Point mutations in a nanobody against an anti-sigma factor antagonist

The target is an anti-sigma factor antagonist from Actinomycetota.

Target sequence: MQLDVQRYARDTCVVLAVLGELDLAGAPRLRQSVVSETATGIRHLVLDLTAVDFIDSTGLGVVVGALRRLRAHDAELSVVCPEQRIRRVFEMCDLDRVFTLHETVDDAVSARESV

Starting nanobody (numbered sequentially, not by an antibody scheme): EVQLVESGGGLVQPGGSLRLSCAASGFSLNDGYPIHWVRRAPGKGEELVARIFPLADFTYYADSVKGRFTISADISKNTAYLQMNSLRVEDTAVYYCARGKVVAGSRGAALYLDHWGQGTLVTVSS

The two are predicted to dock like this:
């Protein structure tokens, strides 16, 4: 399945809903979307991985790189990842200590705190 | 062809320092793969010493080396490093550089080290 990224606004957050396979072929699309959003000066980005059905090291690298980019701009990244098998990738790499993995976009938006 | 080549091992006295290098080829550290240092001491299994996600400069260390070892990456040289300070006799091992591969799909999630270097021997002895 080809990767798609759908952008929408919620309150002061921008949500990037990621659909499909987050792998070598799809990763550039997500990376470009993150770069574009950080250039606009956003303070909180939400990566919604609910519709991701496959992720590999390259895809994970883009998510980790997004965190670094947001932090370099004093912005916050939240990740929505309800699927346990996808969430387990973060846990296996000890990234659940770095990312707060939310169940829903509503949780990610409403749990946002001042930085 | 993916290759990892370690260098910098040798004989050092307790309290000394060494810097290991891991030159990568056949892929870029900019591709997002985590890089690991794993060691194997005589008669013991493998121990994950450190891991880095080079793009994020995000690191993990085993408790046994925290505060003494530092993993880093230079993306422009496509090389990862392990700075080992305050070395102890129990740090004696063959140190391997390895590339991590994760995948999660319909059959669940897996993490494994898919490419390994040849190893470099570190001996800490008075």
């Amino acid at each position: 399945m080809q990767l798609d990224v759908q952008r929408y606004a919620r309150d002061t957050c921008v949500v990037l809903a990621v659909l499909g396979e987050l792998d070598l072929a799809g990763a550039p699309r997500l990376r470009q979307s993150v770069v574009s959003e950080t250039a606009t000066g956003i303070r909180h980005l939400v990566l919604d991985l609910t519709a991701v059905d496959f992720i590999d090291s390259t895809g994970l690298g883009v998510v980790v790189g997004a965190l670094r980019r947001l932090r370099a701009h004093d912005a916050e990244l939240s990740v929505v990842c309800p699927e346990q098998r996808i969430r387990r990738v973060f846990e296996m790499c000890d990234l659940d200590r770095v990312f707060t993995l939310h169940e829903t976009v509503d949780d990610a938006v409403s749990a946002r705190e001042s930085v | 062809e993916v290759q990892l080549v370690e260098s910098g091992g040798g004989l050092v006295q307790p309290g000394g320092s060494l810097r290991l290098s891991c030159a990568a080829s056949g892929f870029s550290l900019n591709d997002g793969y985590p890089i690991h240092w794993v060691r194997r001491a005589p008669g013991k299994g493998e121990e994950l010493v450190a891991r880095i996600f080079p793009l994020a400069d995000f690191t993990y260390y085993a408790d046994s080396v925290k505060g003494r070892f530092t993993i880093s990456a230079d993306i422009s040289k496509n090389t990862a490093y392990l700075q080992m300070n305050s070395l102890r006799v129990e740090d004696t091992a063959v140190y391997y550089c390895a590339r991590g591969k994760v995948v999660a799909g319909s059959r669940g999630a897996a993490l494994y080290l898919d490419h390994w270097g040849q190893g470099t021997l570190v001996t800490v002895s008075s």

Every structure and outcome here reflects how a prediction model sees the interface, and none comes from a lab measurement.

Design 1. G100->K, in the binder's CDR3, is predicted to leave binding about the same. The glycine only grazes target S57, and the much longer lysine does no more, so its charge finds no partner. Further along the loop, binder A109 loses its contacts with target R88 and M92, at no evident cost. The starting sequence remains the template, meaning the best design so far and the one that receives the next mutation.

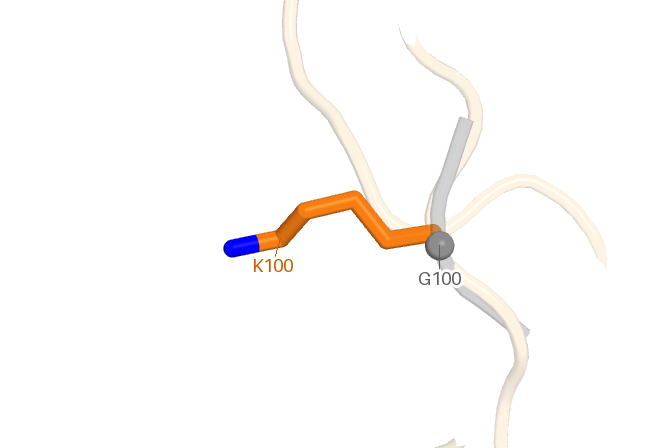
G100->K, with no target residue near enough to draw; in the close-ups, the old side chain is gray, the new one orange and target residues blue. Here and below, any dashes link polar atoms that lie close in one sampled model; a bond that most other predictions lack is treated as absent in the text.

Design 2. N30->D, in CDR1, is predicted to improve binding. The asparagine has no steady contact with the target, while the aspartate just reaches target R68. The side chains are nearly the same size, so the likely benefit is a negative charge near a positive arginine, although the contact is too slight to call a salt bridge. D30 goes into the template.

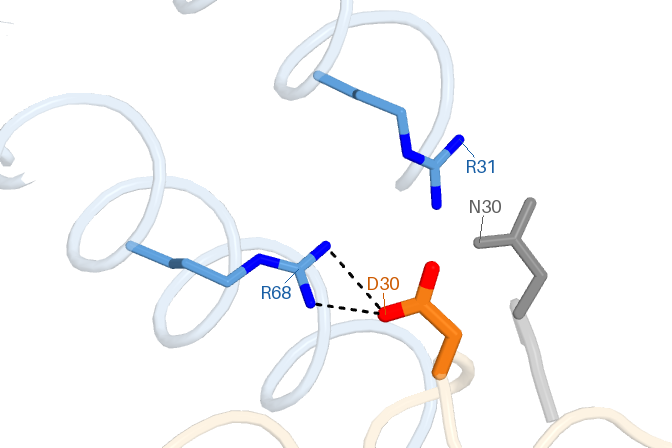
N30->D, shown with target R31 and R68.

Design 3. With D30->W at the same position, the prediction is impaired binding. The light contact with target R68 disappears, and the tryptophan finds no stable place on the target for its large ring. Binder L111 also comes away from target M92. A big hydrophobic group seems to offer nothing at this edge of the interface that makes up for the lost charge, and the template keeps D30.

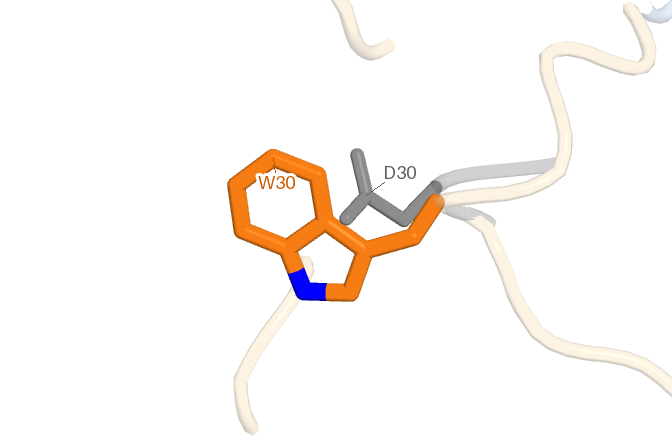
D30->W, with the old binder laid onto the new pose and no target residue near enough to draw.

Design 4. R51->H, in CDR2, is predicted to impair binding. The arginine forms a salt bridge with target D94, whereas histidine, shorter and mostly uncharged at neutral pH, only brushes target C93 and D94. Binder V102 gains packing against target C93, but that apparently cannot replace the ion pair. R51 stays.

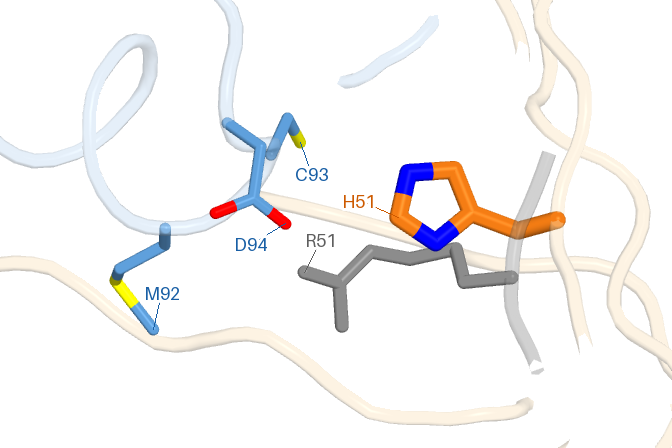
R51->H beside target M92, C93 and D94.

Design 5. The CDR3 mutation A109->V is expected to impair binding. Alanine rests against target R88 and M92, and valine keeps those contacts while adding target R85. Meanwhile, binder A104 loses its packing against target I86. One reading is that the branched side chain nudges the loop out of its best fit, so a contact gained locally is paid for nearby. The template is unchanged.

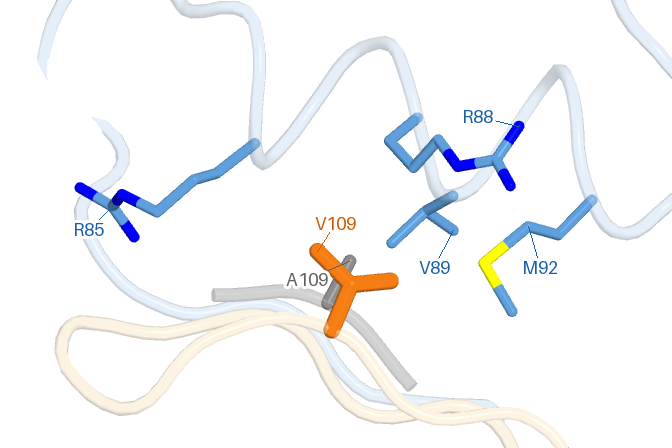
A109->V among target R85, R88, V89 and M92.

Design 6. A104->R, also in CDR3, is predicted to impair binding severely. In the template, A104 makes a backbone-to-backbone hydrogen bond with target I55 and tucks against target R85 and I86. With arginine, the binder cannot be placed reliably, so there are no new contacts to interpret. The long side chain probably lacks room where the backbones meet, and its charge may also be unwelcome beside target R85. A104 is retained.

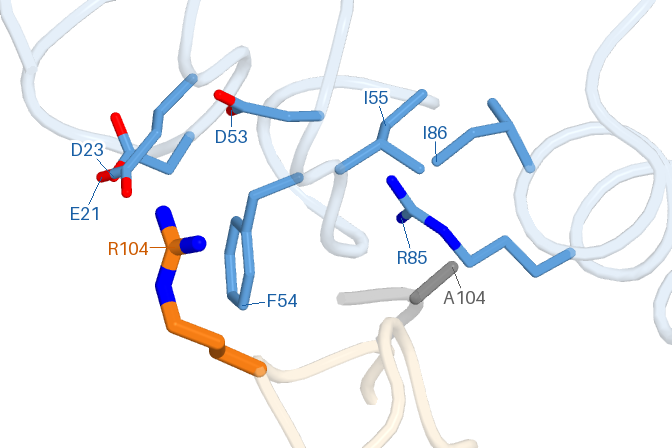
A104->R laid onto the earlier design's pose, with target E21, D23, D53, F54, I55, R85 and I86.

Design 7. For A104->L, the prediction is again greatly impaired binding. The alanine's close fit against target I55, R85 and I86 gives way to a complex too uncertain to read. Leucine is neutral and hydrophobic, so charge alone cannot explain both results at this position. Size is the simpler explanation, since both replacements are much larger than a methyl group. The template keeps its alanine.

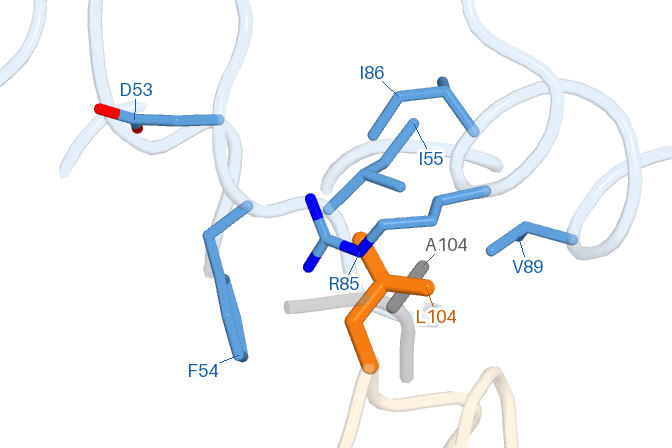
A104->L with target D53, F54, I55, R85, I86 and V89.

Design 8. F58->I, in CDR2, is predicted to improve binding greatly. Phenylalanine lies against target L95 and V98, while isoleucine keeps V98 and contacts D94 in place of L95. Contacts also appear elsewhere: the backbone of binder G32 hydrogen-bonds to target S57, binder P34 meets target C93, and binder L55 packs against target R68. This spread suggests that a more compact hydrophobic side chain lets both CDR1 and CDR2 settle closer to the target. I58 joins D30 in the template.

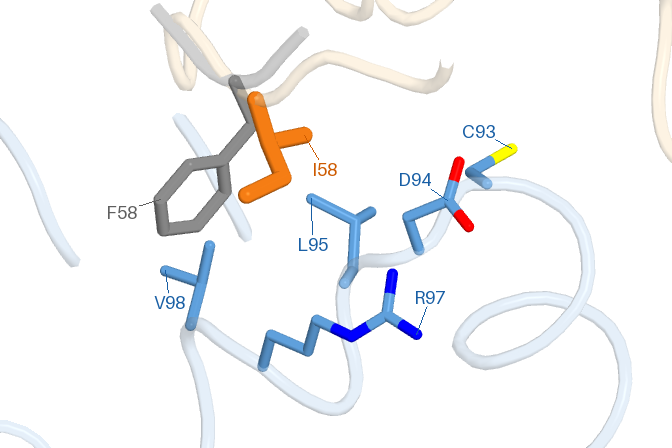
F58->I next to target C93, D94, L95, R97 and V98.

Design 9. A110->V, in CDR3, makes no appreciable difference to predicted binding. Alanine and valine both merely skim target M92, so the extra hydrophobic surface seems to go unused. The same substitution is costly next door at position 109, which sits more firmly against the target. With nothing gained, the template keeps A110.

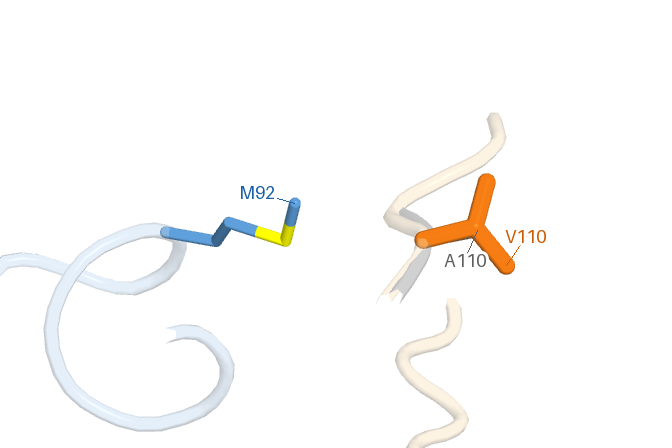
A110->V near target M92.

Design 10. The CDR3 mutation V102->P is predicted to improve binding. Proline preserves the backbone-to-backbone hydrogen bond and the packing with target S57, and it contacts target L60 and C93 where valine contacts V89. An additional hydrogen bond from this residue's backbone to S57 is lost, as is the one from binder G32. In return, binder Y33 hydrogen-bonds to target S57, and binder A104 and A109 both reach target V89. The ring plausibly holds the loop in a shape that suits this hydrophobic patch. P102 is carried forward with D30 and I58.

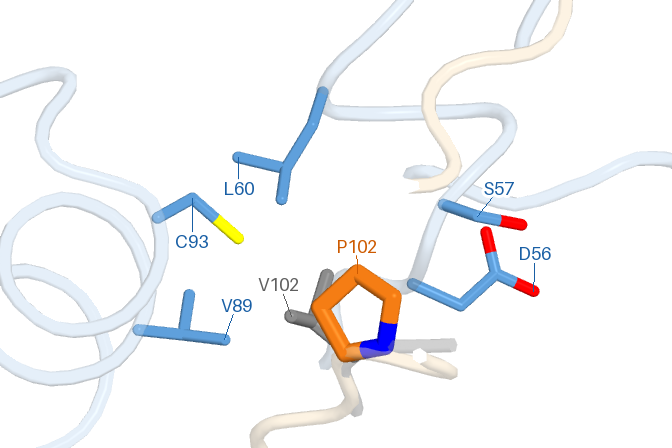
V102->P with target D56, S57, L60, V89 and C93.

Design 11. L55->H, in CDR2, is expected to impair binding sharply. Leucine lies along a target helix at G61, V64 and R68. Histidine keeps the backbone hydrogen bond to R68, stays against G61 and V64, and adds a hydrogen bond to the G61 backbone, but no longer packs against R68. Binder A56 picks up that contact, and binder R51 engages target C93. However, binder Y33 loses its hydrogen bond to target S57, and binder P34 and I58 leave target C93 and D94, respectively. The polar ring seems to shift the whole fit in a way the new hydrogen bonds do not repay. L55 stays.

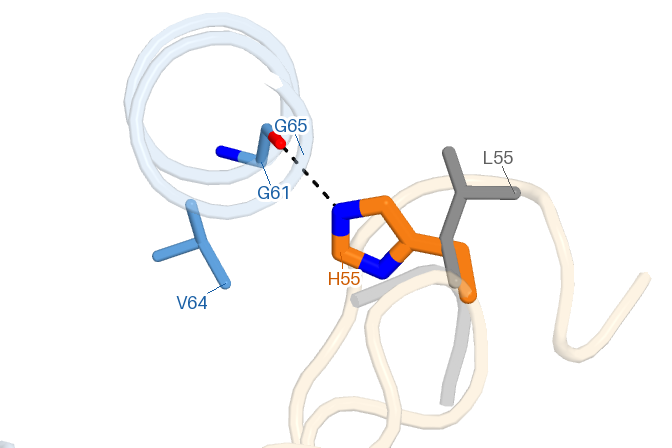
L55->H, with the old binder laid onto the new pose, beside target G61, V64 and G65.

Design 12. Making L111->W in CDR3 is predicted to impair binding heavily. Both side chains rest against target M92, so the larger ring gains no new partner. The losses are further away: the hydrogen bonds from binder Y33 to target S57 and from the binder L55 backbone to target R68, along with the contact between binder P34 and target C93. The extra bulk may lever the other loops out of position. The template keeps L111.

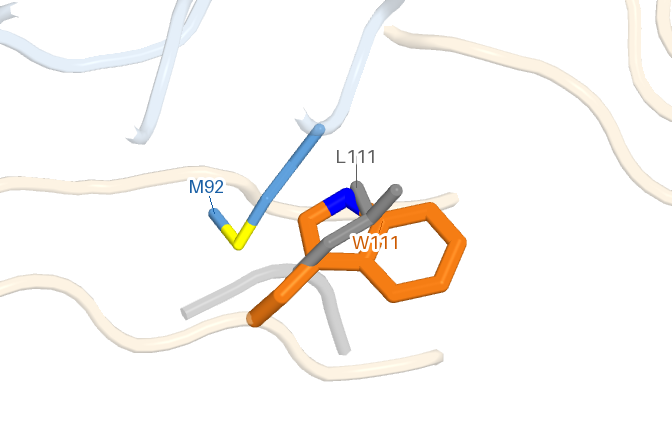
L111->W beside target M92.

Design 13. Y33->V, in CDR1, is predicted to impair binding. Tyrosine both packs against target S57 and hydrogen-bonds to it, while valine makes only glancing contact. With no other contacts changing, the likely cause is local: valine has neither the reach of the ring nor its hydroxyl group. Y33 is retained.

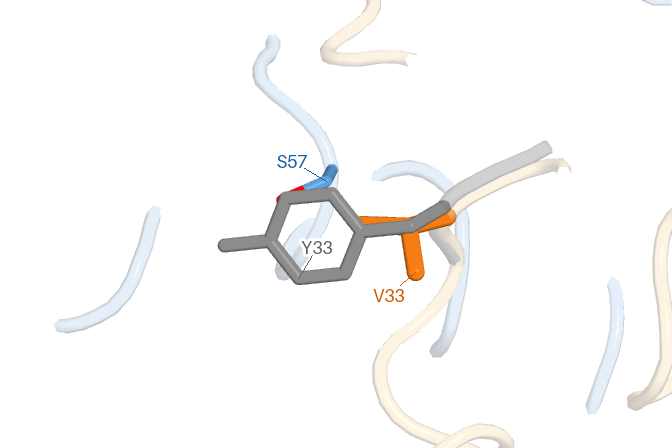
Y33->V beside target S57.

Design 14. With I58->D in CDR2, binding is predicted to be strongly impaired. In the current template, isoleucine sits against target D94, R97 and V98. Aspartate still contacts D94 and V98, but it brings a negative charge close to that of D94 and forms no salt bridge with R97. Repulsion, together with the cost of stripping water from a carboxylate beside a valine, probably explains the result. Being smaller than phenylalanine is evidently not enough here, and I58 stays.

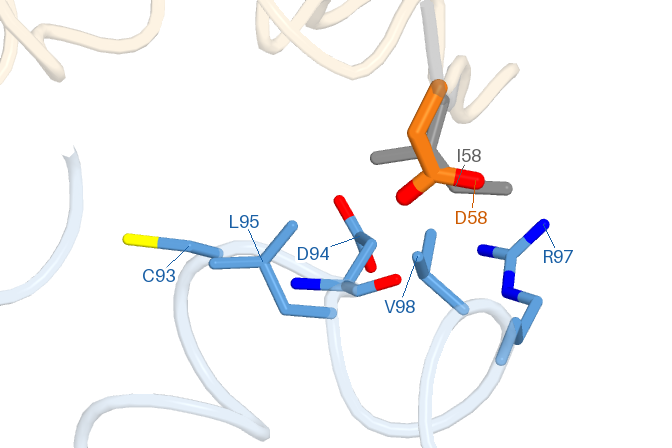
I58->D next to target C93, D94, L95, R97 and V98.

Design 15. G105->F, in CDR3, is expected to impair binding severely. The glycine backbone hydrogen-bonds to target R85, whereas the phenylalanine variant yields no trustworthy arrangement of the complex. Glycine can adopt backbone angles that other residues resist, and it takes up very little room. Either property could matter here, and the contacts cannot separate them. The template keeps G105.

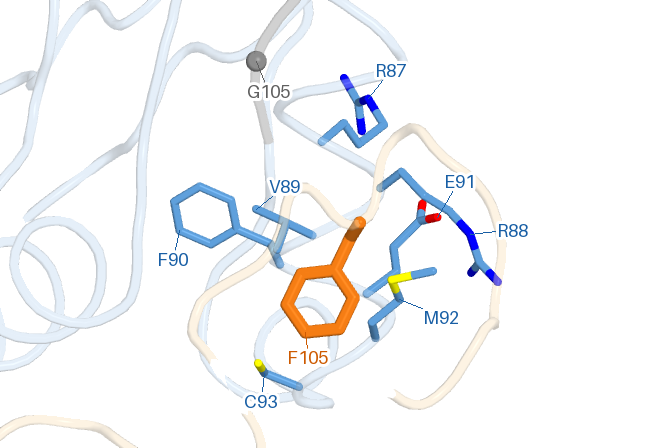
G105->F laid onto the earlier design's pose, with target residues R87 through C93.

Design 16. For P102->H in CDR3, the prediction is greatly impaired binding. Histidine keeps the backbone pairing with target S57 and adds a further hydrogen bond to it, but its packing moves from target S57 and L60 to V89 and M92, with C93 retained. Binder Y33 loses its hydrogen bond to target S57, binder P34 leaves target C93, and binder I58 trades target R97 for L95. This site appears to suit compact nonpolar residues such as valine and proline better than a larger polar ring. P102 stays.

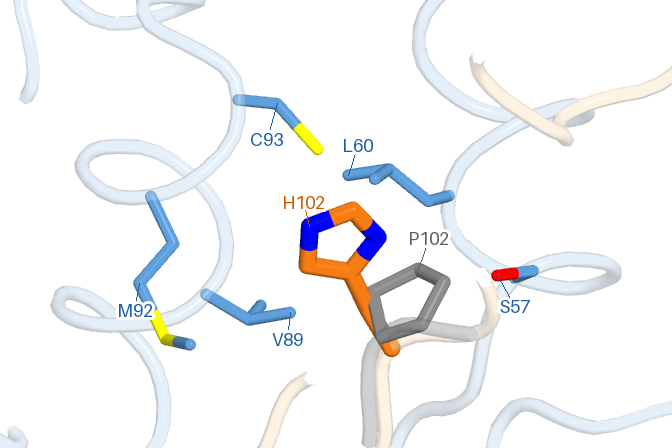
P102->H among target S57, L60, V89, M92 and C93.

Design 17. R51->Y, in CDR2, is predicted to impair binding sharply. The salt bridge with target D94 becomes a hydrogen bond from a neutral side chain. Binder D30 gains a salt bridge with target R68, and binder I58 swaps target R97 for L95, while binder P34 and F53 lose target C93 and V64, respectively. Taken with the histidine result, this suggests that target D94 is best met by a positive charge with enough reach. The template keeps R51.

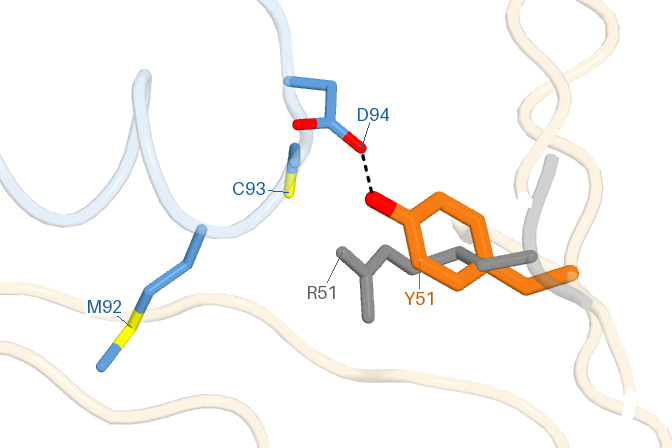
R51->Y beside target M92, C93 and D94.

The best design overall is design 10, which carries N30->D + F58->I + V102->P. It is predicted to bind far better than the starting nanobody, and its interface is modelled with confidence.

Final sequence: EVQLVESGGGLVQPGGSLRLSCAASGFSLDDGYPIHWVRRAPGKGEELVARIFPLADITYYADSVKGRFTISADISKNTAYLQMNSLRVEDTAVYYCARGKPVAGSRGAALYLDHWGQGTLVTVSS

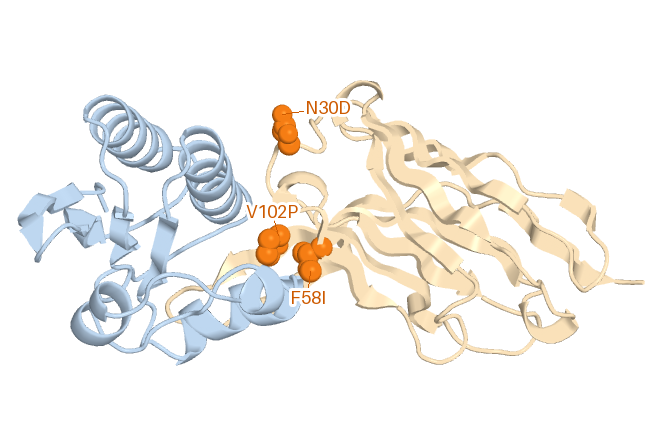
The whole final complex, with the target in pale blue, the binder in pale orange and the side chains that differ from the start as orange spheres.

Against this target, the predictions favor a CDR3 that approaches closely enough to bond through its backbone. Binder P102 and A104 pair with the backbones of target S57 and I55, and binder G105 bonds to target R85. That calls for a compact nonpolar residue at 102, with proline the best of those tried, alanine at 104 and 109, and glycine at 105. Leucine at 111 is enough to cover target M92. Binder V103 rests against target F54, though no mutation tests it.

In CDR2, the predictions favor arginine at 51 for target D94, and medium-sized aliphatic side chains at 55 and 58 for the helical surfaces around target V64 and V98. Binder F53, also untested, covers target L60, V64, C93 and L95. In CDR1, they favor tyrosine at 33 to reach target S57 and aspartate at 30 near target R68. The mutations tried at the peripheral binder positions 100 and 110 make little difference.

The changes to avoid in the binder are added bulk at 104, 105, 109 or 111, histidine at 55 or 102, a negative charge at 58, and loss of the positive charge at 51. Several designs gain a hydrogen bond or salt bridge and are still predicted to bind much less well, so judge each mutation by what happens across all three loops.